User: The target is L-2,4-diaminobutyric acid acetyltransferase.

Target sequence: MTSPDRTSTLPEVSYRAPRLADATQVHALVDACKPLDLNSVYAYMLLCTHFADTCAIAEQDGRPVGLVSGYLEPSTSGVLFIWQVAVSPTVRGRGVAKRLLEEVLDRPACRHVHHLETTITPSNEASWSLFRAFARDRNTNFHDSTLFRSEDFGTDDHEEEQLVRIGPF

Starting binder: GELSLQEKLLFELLLDQQGSKVLKHKKENGEFDEELFEKYAKMAVERMKKVSLNPEAIDEYAEEIIKEFREKIKKEN

Structure prediction before any mutation:
Amino acid sequence: MTSPDRTSTLPEVSYRAPRLADATQVHALVDACKPLDLNSVYAYMLLCTHFADTCAIAEQDGRPVGLVSGYLEPSTSGVLFIWQVAVSPTVRGRGVAKRLLEEVLDRPACRHVHHLETTITPSNEASWSLFRAFARDRNTNFHDSTLFRSEDFGTDDHEEEQLVRIGPF
Amino acid sequence: GELSLQEKLLFELLLDQQGSKVLKHKKENGEFDEELFEKYAKMAVERMKKVSLNPEAIDEYAEEIIKEFREKIKKEN
């Protein structure tokens, strides 16, 4: 069988800043990406409006298939915190998460960003791989430390959270 | 000092993240867990203090917002 690769015939994935109208579908995307924590629709409305300059969506056939959300840390100039990275299973393995990060970092709002921070649970191998590759591609430091221990989450079956800091770049 | 609009909205996002975990716990166990809520709300406050230009303003601002959020979760869904 010499047919073209299915991924080469799939609709293209495009990248842009979110807007208010995206919020409910972004919420649905995150809900479908277990075990990501799911915020309220209102939280995604805020991210898609007041924080749009530091967020990006990947879109296929008019539907969000990827999200990177983040904010610039108020007290520390040049630090972008990445809140969530969600990629639909239907487009995984196509570099979507990497492109989403690049989309945000190319924004005018991020022109002075020299460090990236995020939190990752130890078992989230995809996120560790993504952010280690990010640091490697920029030939810079990758540092991690415990931010929240498992017991800090009480009776929730939540793993500890590690604070990852990457920079300078 | 005072909190900027963006800092206020960021705190609401951080509180929403923690409160959503409490809401999930309530749905799974059938009742609101006050001690868990207090613990998670403190985590949101501590995170906000680490990133805020004016961390001492957080406690006063947070008090009313946390009170409103607690009632929303207790009555919810």

Expert: Every structure and binding outcome here is computed, not measured.

User: The first candidate changes binder Ser20 to Thr and Val51 to Arg. Ser20 grazes target Leu38, Asn39 and Ser40; Val51 rests on Glu73 and Pro74 and hydrogen-bonds to Ser75. Does it hold on more tightly?

Expert: Seemingly not; its predicted grip loosens. Arg51 keeps the Ser75 bonds but trades its packing for target Tyr71 and Phe81, while Thr20 adds nothing. Either mutation could be responsible.

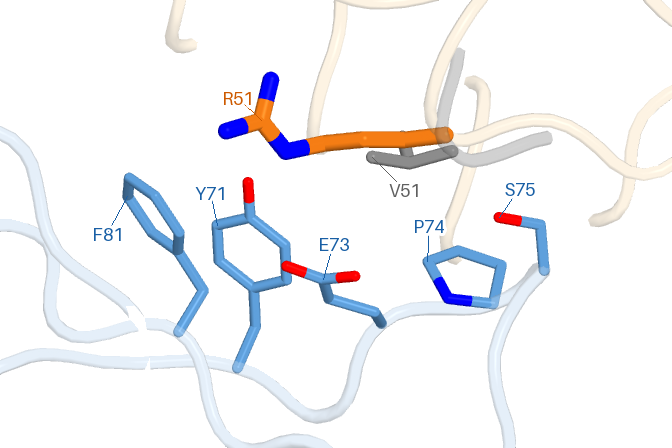
Val51 to Arg near target Tyr71, Pro74 and Phe81, with the old side chain gray, the new orange and target residues blue. Here and below, any dashes link polar atoms that lie close in one sampled model; some don't hold up in repeat predictions, and the text doesn't count them.

User: Next come Asp16 to Gly and Leu36 to Lys. Asp16 hydrogen-bonds to target Ser40 and packs against Ala43; Leu36 skims Phe153 to Thr155. Tighter or looser than the starting reference?

Expert: Far looser, by prediction. Lys36 pairs with target Asp156, but Gly16 makes no lasting contact. Losing aspartate's hydrogen bonds probably hurts, and glycine may destabilize the first helix.

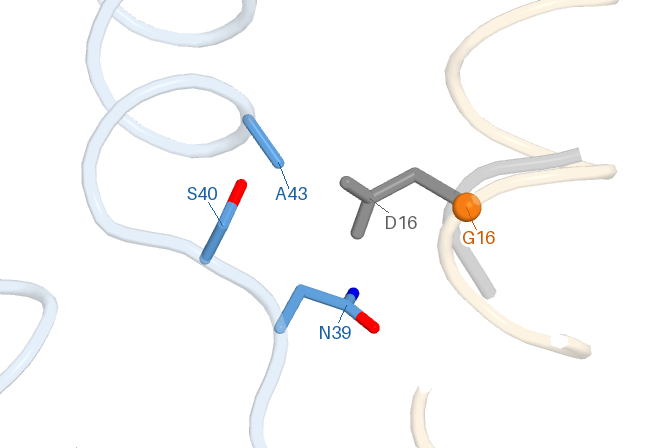
Asp16 to Gly beside target Asn39, Ser40 and Ala43.

User: Would Ser20 to Met with Leu53 to Lys outcompete the reference? Ser20 only brushes the target's Leu38 loop; Leu53, in a binder loop, lies against target Pro74 and Ser75.

Expert: Plausibly yes; it is predicted to bind better and becomes the reference. Met20 packs against target Leu38, Asn39 and Ser40, Lys53 keeps leucine's partners, and binder Glu12 loses its bond to Tyr42. Methionine's longer reach may explain the gain, though neither mutation is tested alone.

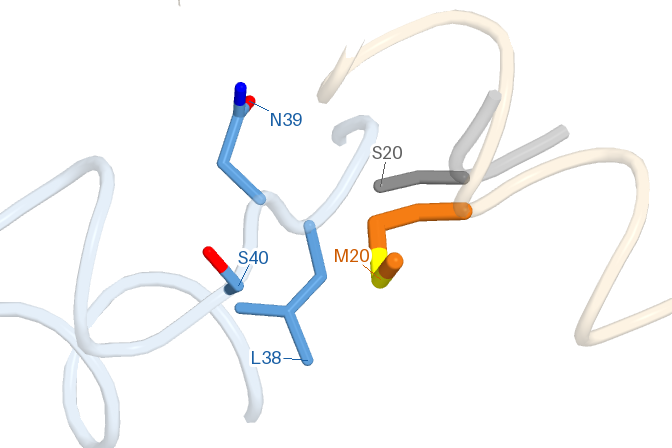
Ser20 to Met beside target Leu38, Asn39 and Ser40.

User: Are Asp16 to Ser, Gln17 to Lys, Gly19 to Gln and Lys21 to Arg favourable together? On the target, Asp16 bonds to Asn39 and Ser40, Gln17 touches Trp83, Gly19 touches nothing, and Lys21 engages Asp37 and His158.

Expert: No, strongly unfavourable in the prediction, with no reliable placement on the target. Shortening Asp16 may break its bonds, but the cause cannot be isolated.

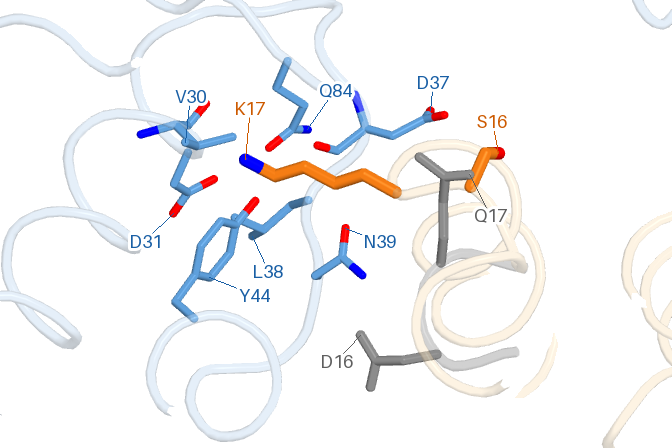
Asp16 to Ser and Gln17 to Lys, overlaid on the reference pose near target Asp37, Leu38 and Asn39.

User: Does binding get worse or better with Gln6 to Glu, Gln17 to Met, Met20 to Ser and Lys53 to Ser? These touch target Phe51, Trp83, the Leu38 loop and Pro74 with Ser75, respectively.

Expert: Much worse, the prediction says. Met17 adds target Asn39, but Glu6 leaves Phe51, Ser20 barely reaches its loop, and Ser53 loses Pro74. Thinner packing at several sites is the likely cost.

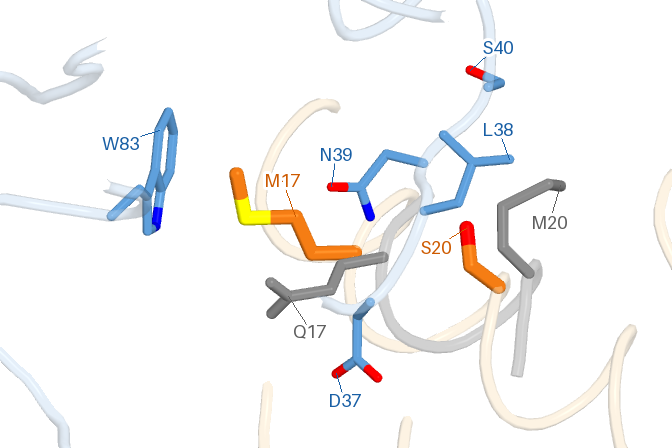
Gln17 to Met and Met20 to Ser near target Leu38, Asn39, Ser40 and Trp83.

User: Gln6, early in the binder's first helix, packs against target Phe51. Claim: Gln6 to Tyr binds about as well as the reference. True or false?

Expert: False; it is predicted to bind better and becomes the reference. Tyr6 keeps Phe51, adds target Pro74 and hydrogen-bonds to the Leu72 backbone. Its ring probably suits this nonpolar patch while its hydroxyl reaches a polar partner.

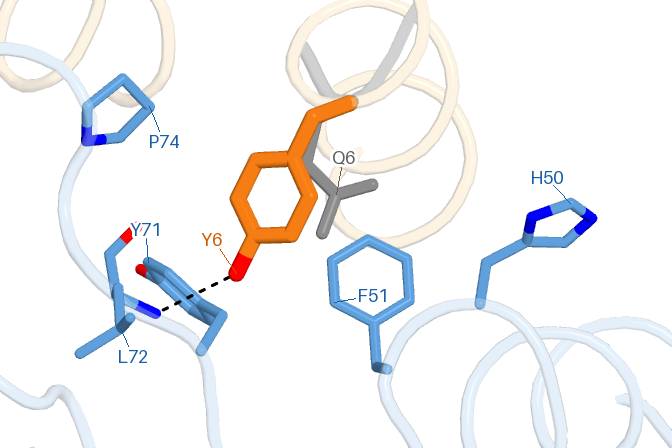
Gln6 to Tyr among target Phe51, Leu72 and Pro74.

User: Now Leu9 to Asn, Leu10 to Ala, Gln17 to Gly and Arg47 to Glu. On the target, Leu9 touches His50 and Phe51; Leu10 touches Phe51, Tyr71 and Pro74; Gln17 touches Trp83; and Arg47 pairs with Glu73. Is the grip tighter?

Expert: Seemingly not; the predicted grip is far looser, and the pose uncertain. Ala10 and Gly17 probably remove packing, while Glu47 could repel target Glu73.

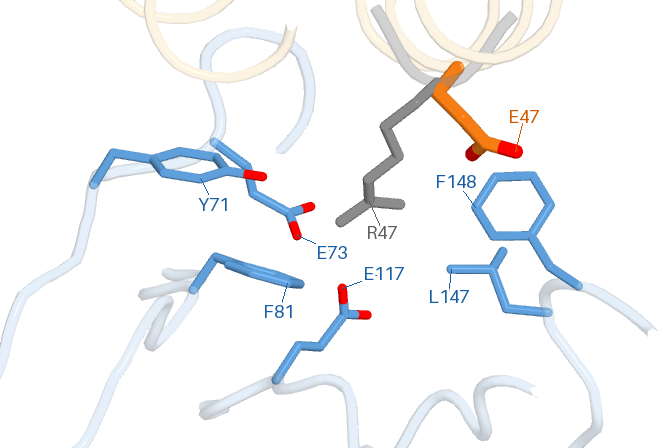
Arg47 to Glu, overlaid on the reference pose near target Tyr71, Glu73 and Phe81.

User: What about Leu9 to Ile, Leu10 to Met, Asp16 to Glu and Lys53 to Glu? The leucines flank target Phe51, Asp16 bonds to Ser40, and Lys53 touches Pro74. Tighter or looser?

Expert: Far looser in the model, which finds no dependable arrangement. Three swaps are chemically conservative, so exact shape and length may matter, though the charge reversal at 53 could also contribute.

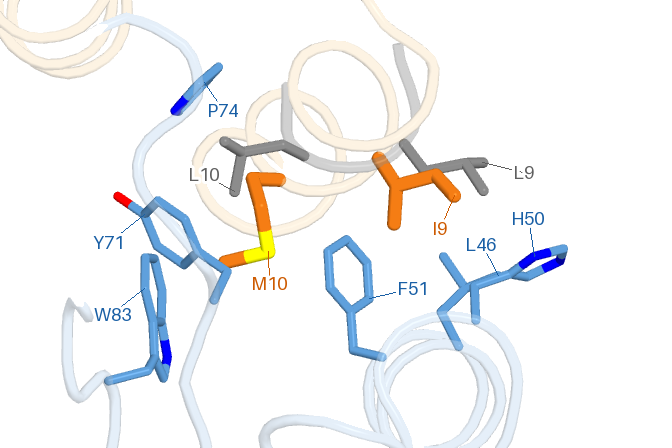
Leu9 to Ile and Leu10 to Met near target His50, Phe51, Tyr71 and Pro74.

User: Binder Glu12 hydrogen-bonds to target Tyr42 in this reference. Would Glu12 to Ile outcompete it?

Expert: No, it is predicted to lose. Ile12 only grazes target Tyr42 and Leu46, apparently giving up a hydrogen bond for little packing.

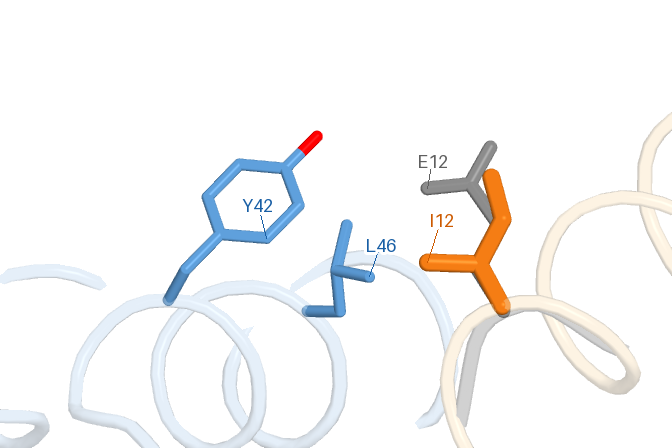
Glu12 to Ile beside target Tyr42 and Leu46.

User: Are Leu9 to Ala, Leu13 to Glu, Asp16 to Phe and Lys72 to Glu favourable? Leu13 nestles among target Ala43, Leu46, Leu47, Phe51 and Trp83. Leu9 touches His50 and Phe51, Asp16 bonds to Ser40, and Lys72 has no partner.

Expert: No, predicted to be very unfavourable, without a trustworthy pose. Glu13 would bury a charge in a greasy pocket and Phe16 cannot replace aspartate's bonds; both are plausible causes.

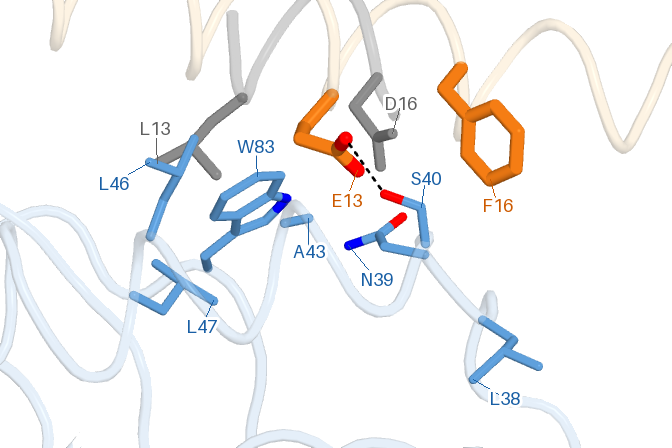
Leu13 to Glu and Asp16 to Phe near target Ser40, Ala43, Leu47 and Trp83.

User: Binder Leu14 leans on target Trp83. Does binding get worse or better with Leu14 to Glu?

Expert: Most likely worse, as modelled. Glu14 scarcely reaches Trp83, suggesting that this ring prefers a nonpolar neighbour.

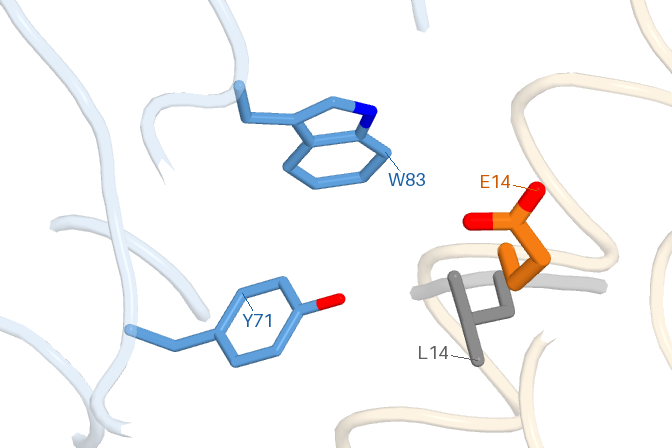
Leu14 to Glu near target Tyr71 and Trp83.

User: Take Leu9 to Asn, Leu14 to Phe, Asp33 to Asn and Tyr40 to Lys. On the target, Leu9 touches His50 and Phe51, Leu14 touches Trp83, Asp33 nothing, and second-helix Tyr40 packs and bonds with Phe153. Claim: this candidate matches the reference. True or false?

Expert: False; predicted binding improves, making it the reference. Phe14 spans target Tyr71 and Trp83, and Lys40 swaps Phe153 for a salt bridge with Glu159. Asn9 keeps leucine's partners, and Asn33 stays clear. Aromatic packing and charge pairing may both help, but their shares are unknown.

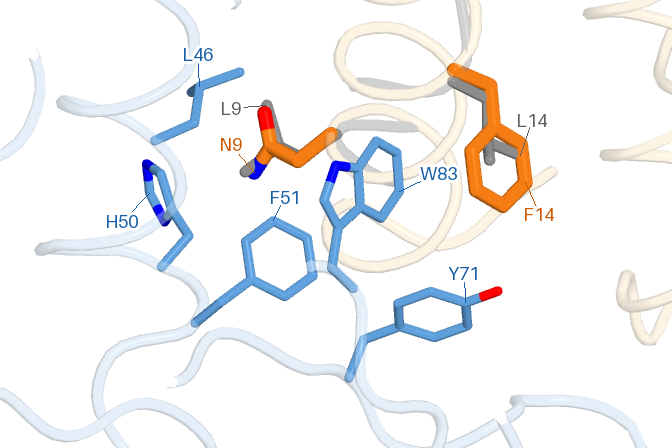
Leu9 to Asn and Leu14 to Phe near target His50, Phe51, Tyr71 and Trp83.

User: Ile65, in the binder's third helix, has no steady target contact. Does Ile65 to Lys hold on more tightly?

Expert: Seemingly not; its predicted grip stays similar. Lys65 is also away from the interface, and the reference stands.

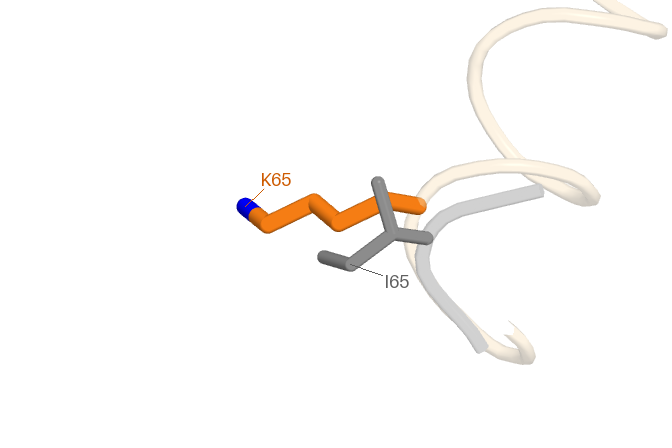
Ile65 to Lys, with no target residue nearby.

User: Binder Glu28 and Ile73, in the first and third helices, also lack target contacts. Do Glu28 to Lys and Ile73 to Val bind more tightly or more loosely?

Expert: More loosely, by prediction. Neither new residue reaches the target, and the contacts do not explain the drop.

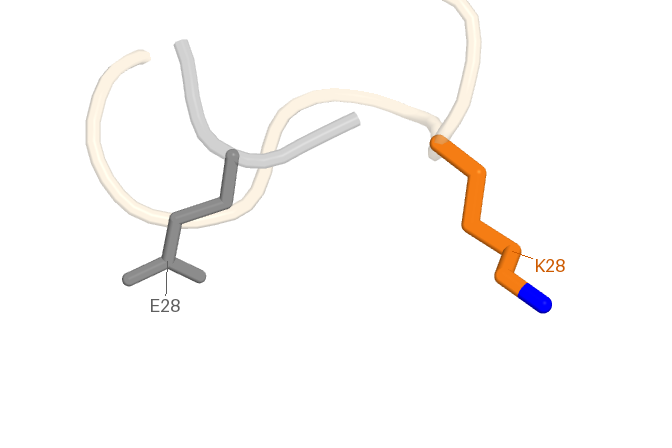
Glu28 to Lys, with the reference overlaid on the new pose and no target residue nearby.

User: Would Tyr6 to Ser with Leu10 to Tyr outcompete the reference? Both touch target Phe51 and Pro74; Tyr6 also bonds to Leu72, and Leu10 meets Tyr71.

Expert: No, it is predicted to lose heavily. Tyr10 keeps leucine's partners and takes over the Leu72 bond, but Ser6 loses contact. Binder Glu7 and Lys53 leave Pro74, and Val51 loses one bond to Ser75. The relocated ring may displace them.

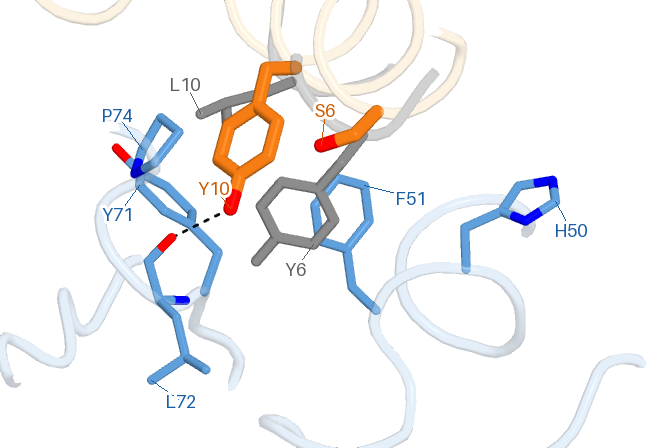
Tyr6 to Ser and Leu10 to Tyr near target Phe51, Tyr71, Leu72 and Pro74.

User: Which design is best overall, and what does this target want?

Expert: The current reference, predicted to bind far better than the start, with a confidently modelled interface. It carries Gln6 to Tyr, Leu9 to Asn, Leu14 to Phe, Ser20 to Met, Asp33 to Asn, Tyr40 to Lys and Leu53 to Lys.

Final binder: GELSLYEKNLFELFLDQQGMKVLKHKKENGEFNEELFEKKAKMAVERMKKVSKNPEAIDEYAEEIIKEFREKIKKEN

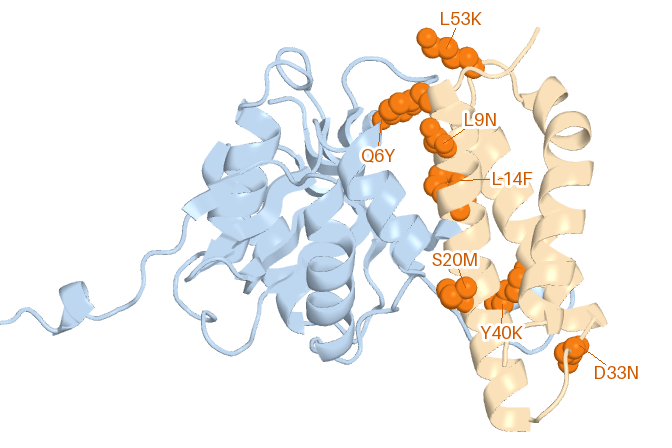
The final complex, target pale blue and binder pale orange, with side chains that differ from the start as orange spheres.

The predictions favour a first helix that lays nonpolar and aromatic side chains across target Phe51, Tyr71, Pro74 and Trp83: Tyr6, Leu10, Leu13 and Phe14, with Tyr6 the best-isolated gain. Position 9 tolerates asparagine.

Around that patch, they favour binder Glu12 bonding to target Tyr42, Asp16 bonding to Ser40, Gln17 against Trp83, and a long side chain at 20 against Asn39 and Ser40. Binder Val51 and Lys53 cover target Pro74 and Ser75, while lysines at 21, 39 and 40 meet the acidic loop bearing Asp157 and Glu159.

They disfavour glutamate at binder position 14 and isoleucine at 12. On evidence from combined mutations only, they also argue against replacing Asp16 or Leu10, charging position 13, or shrinking position 6.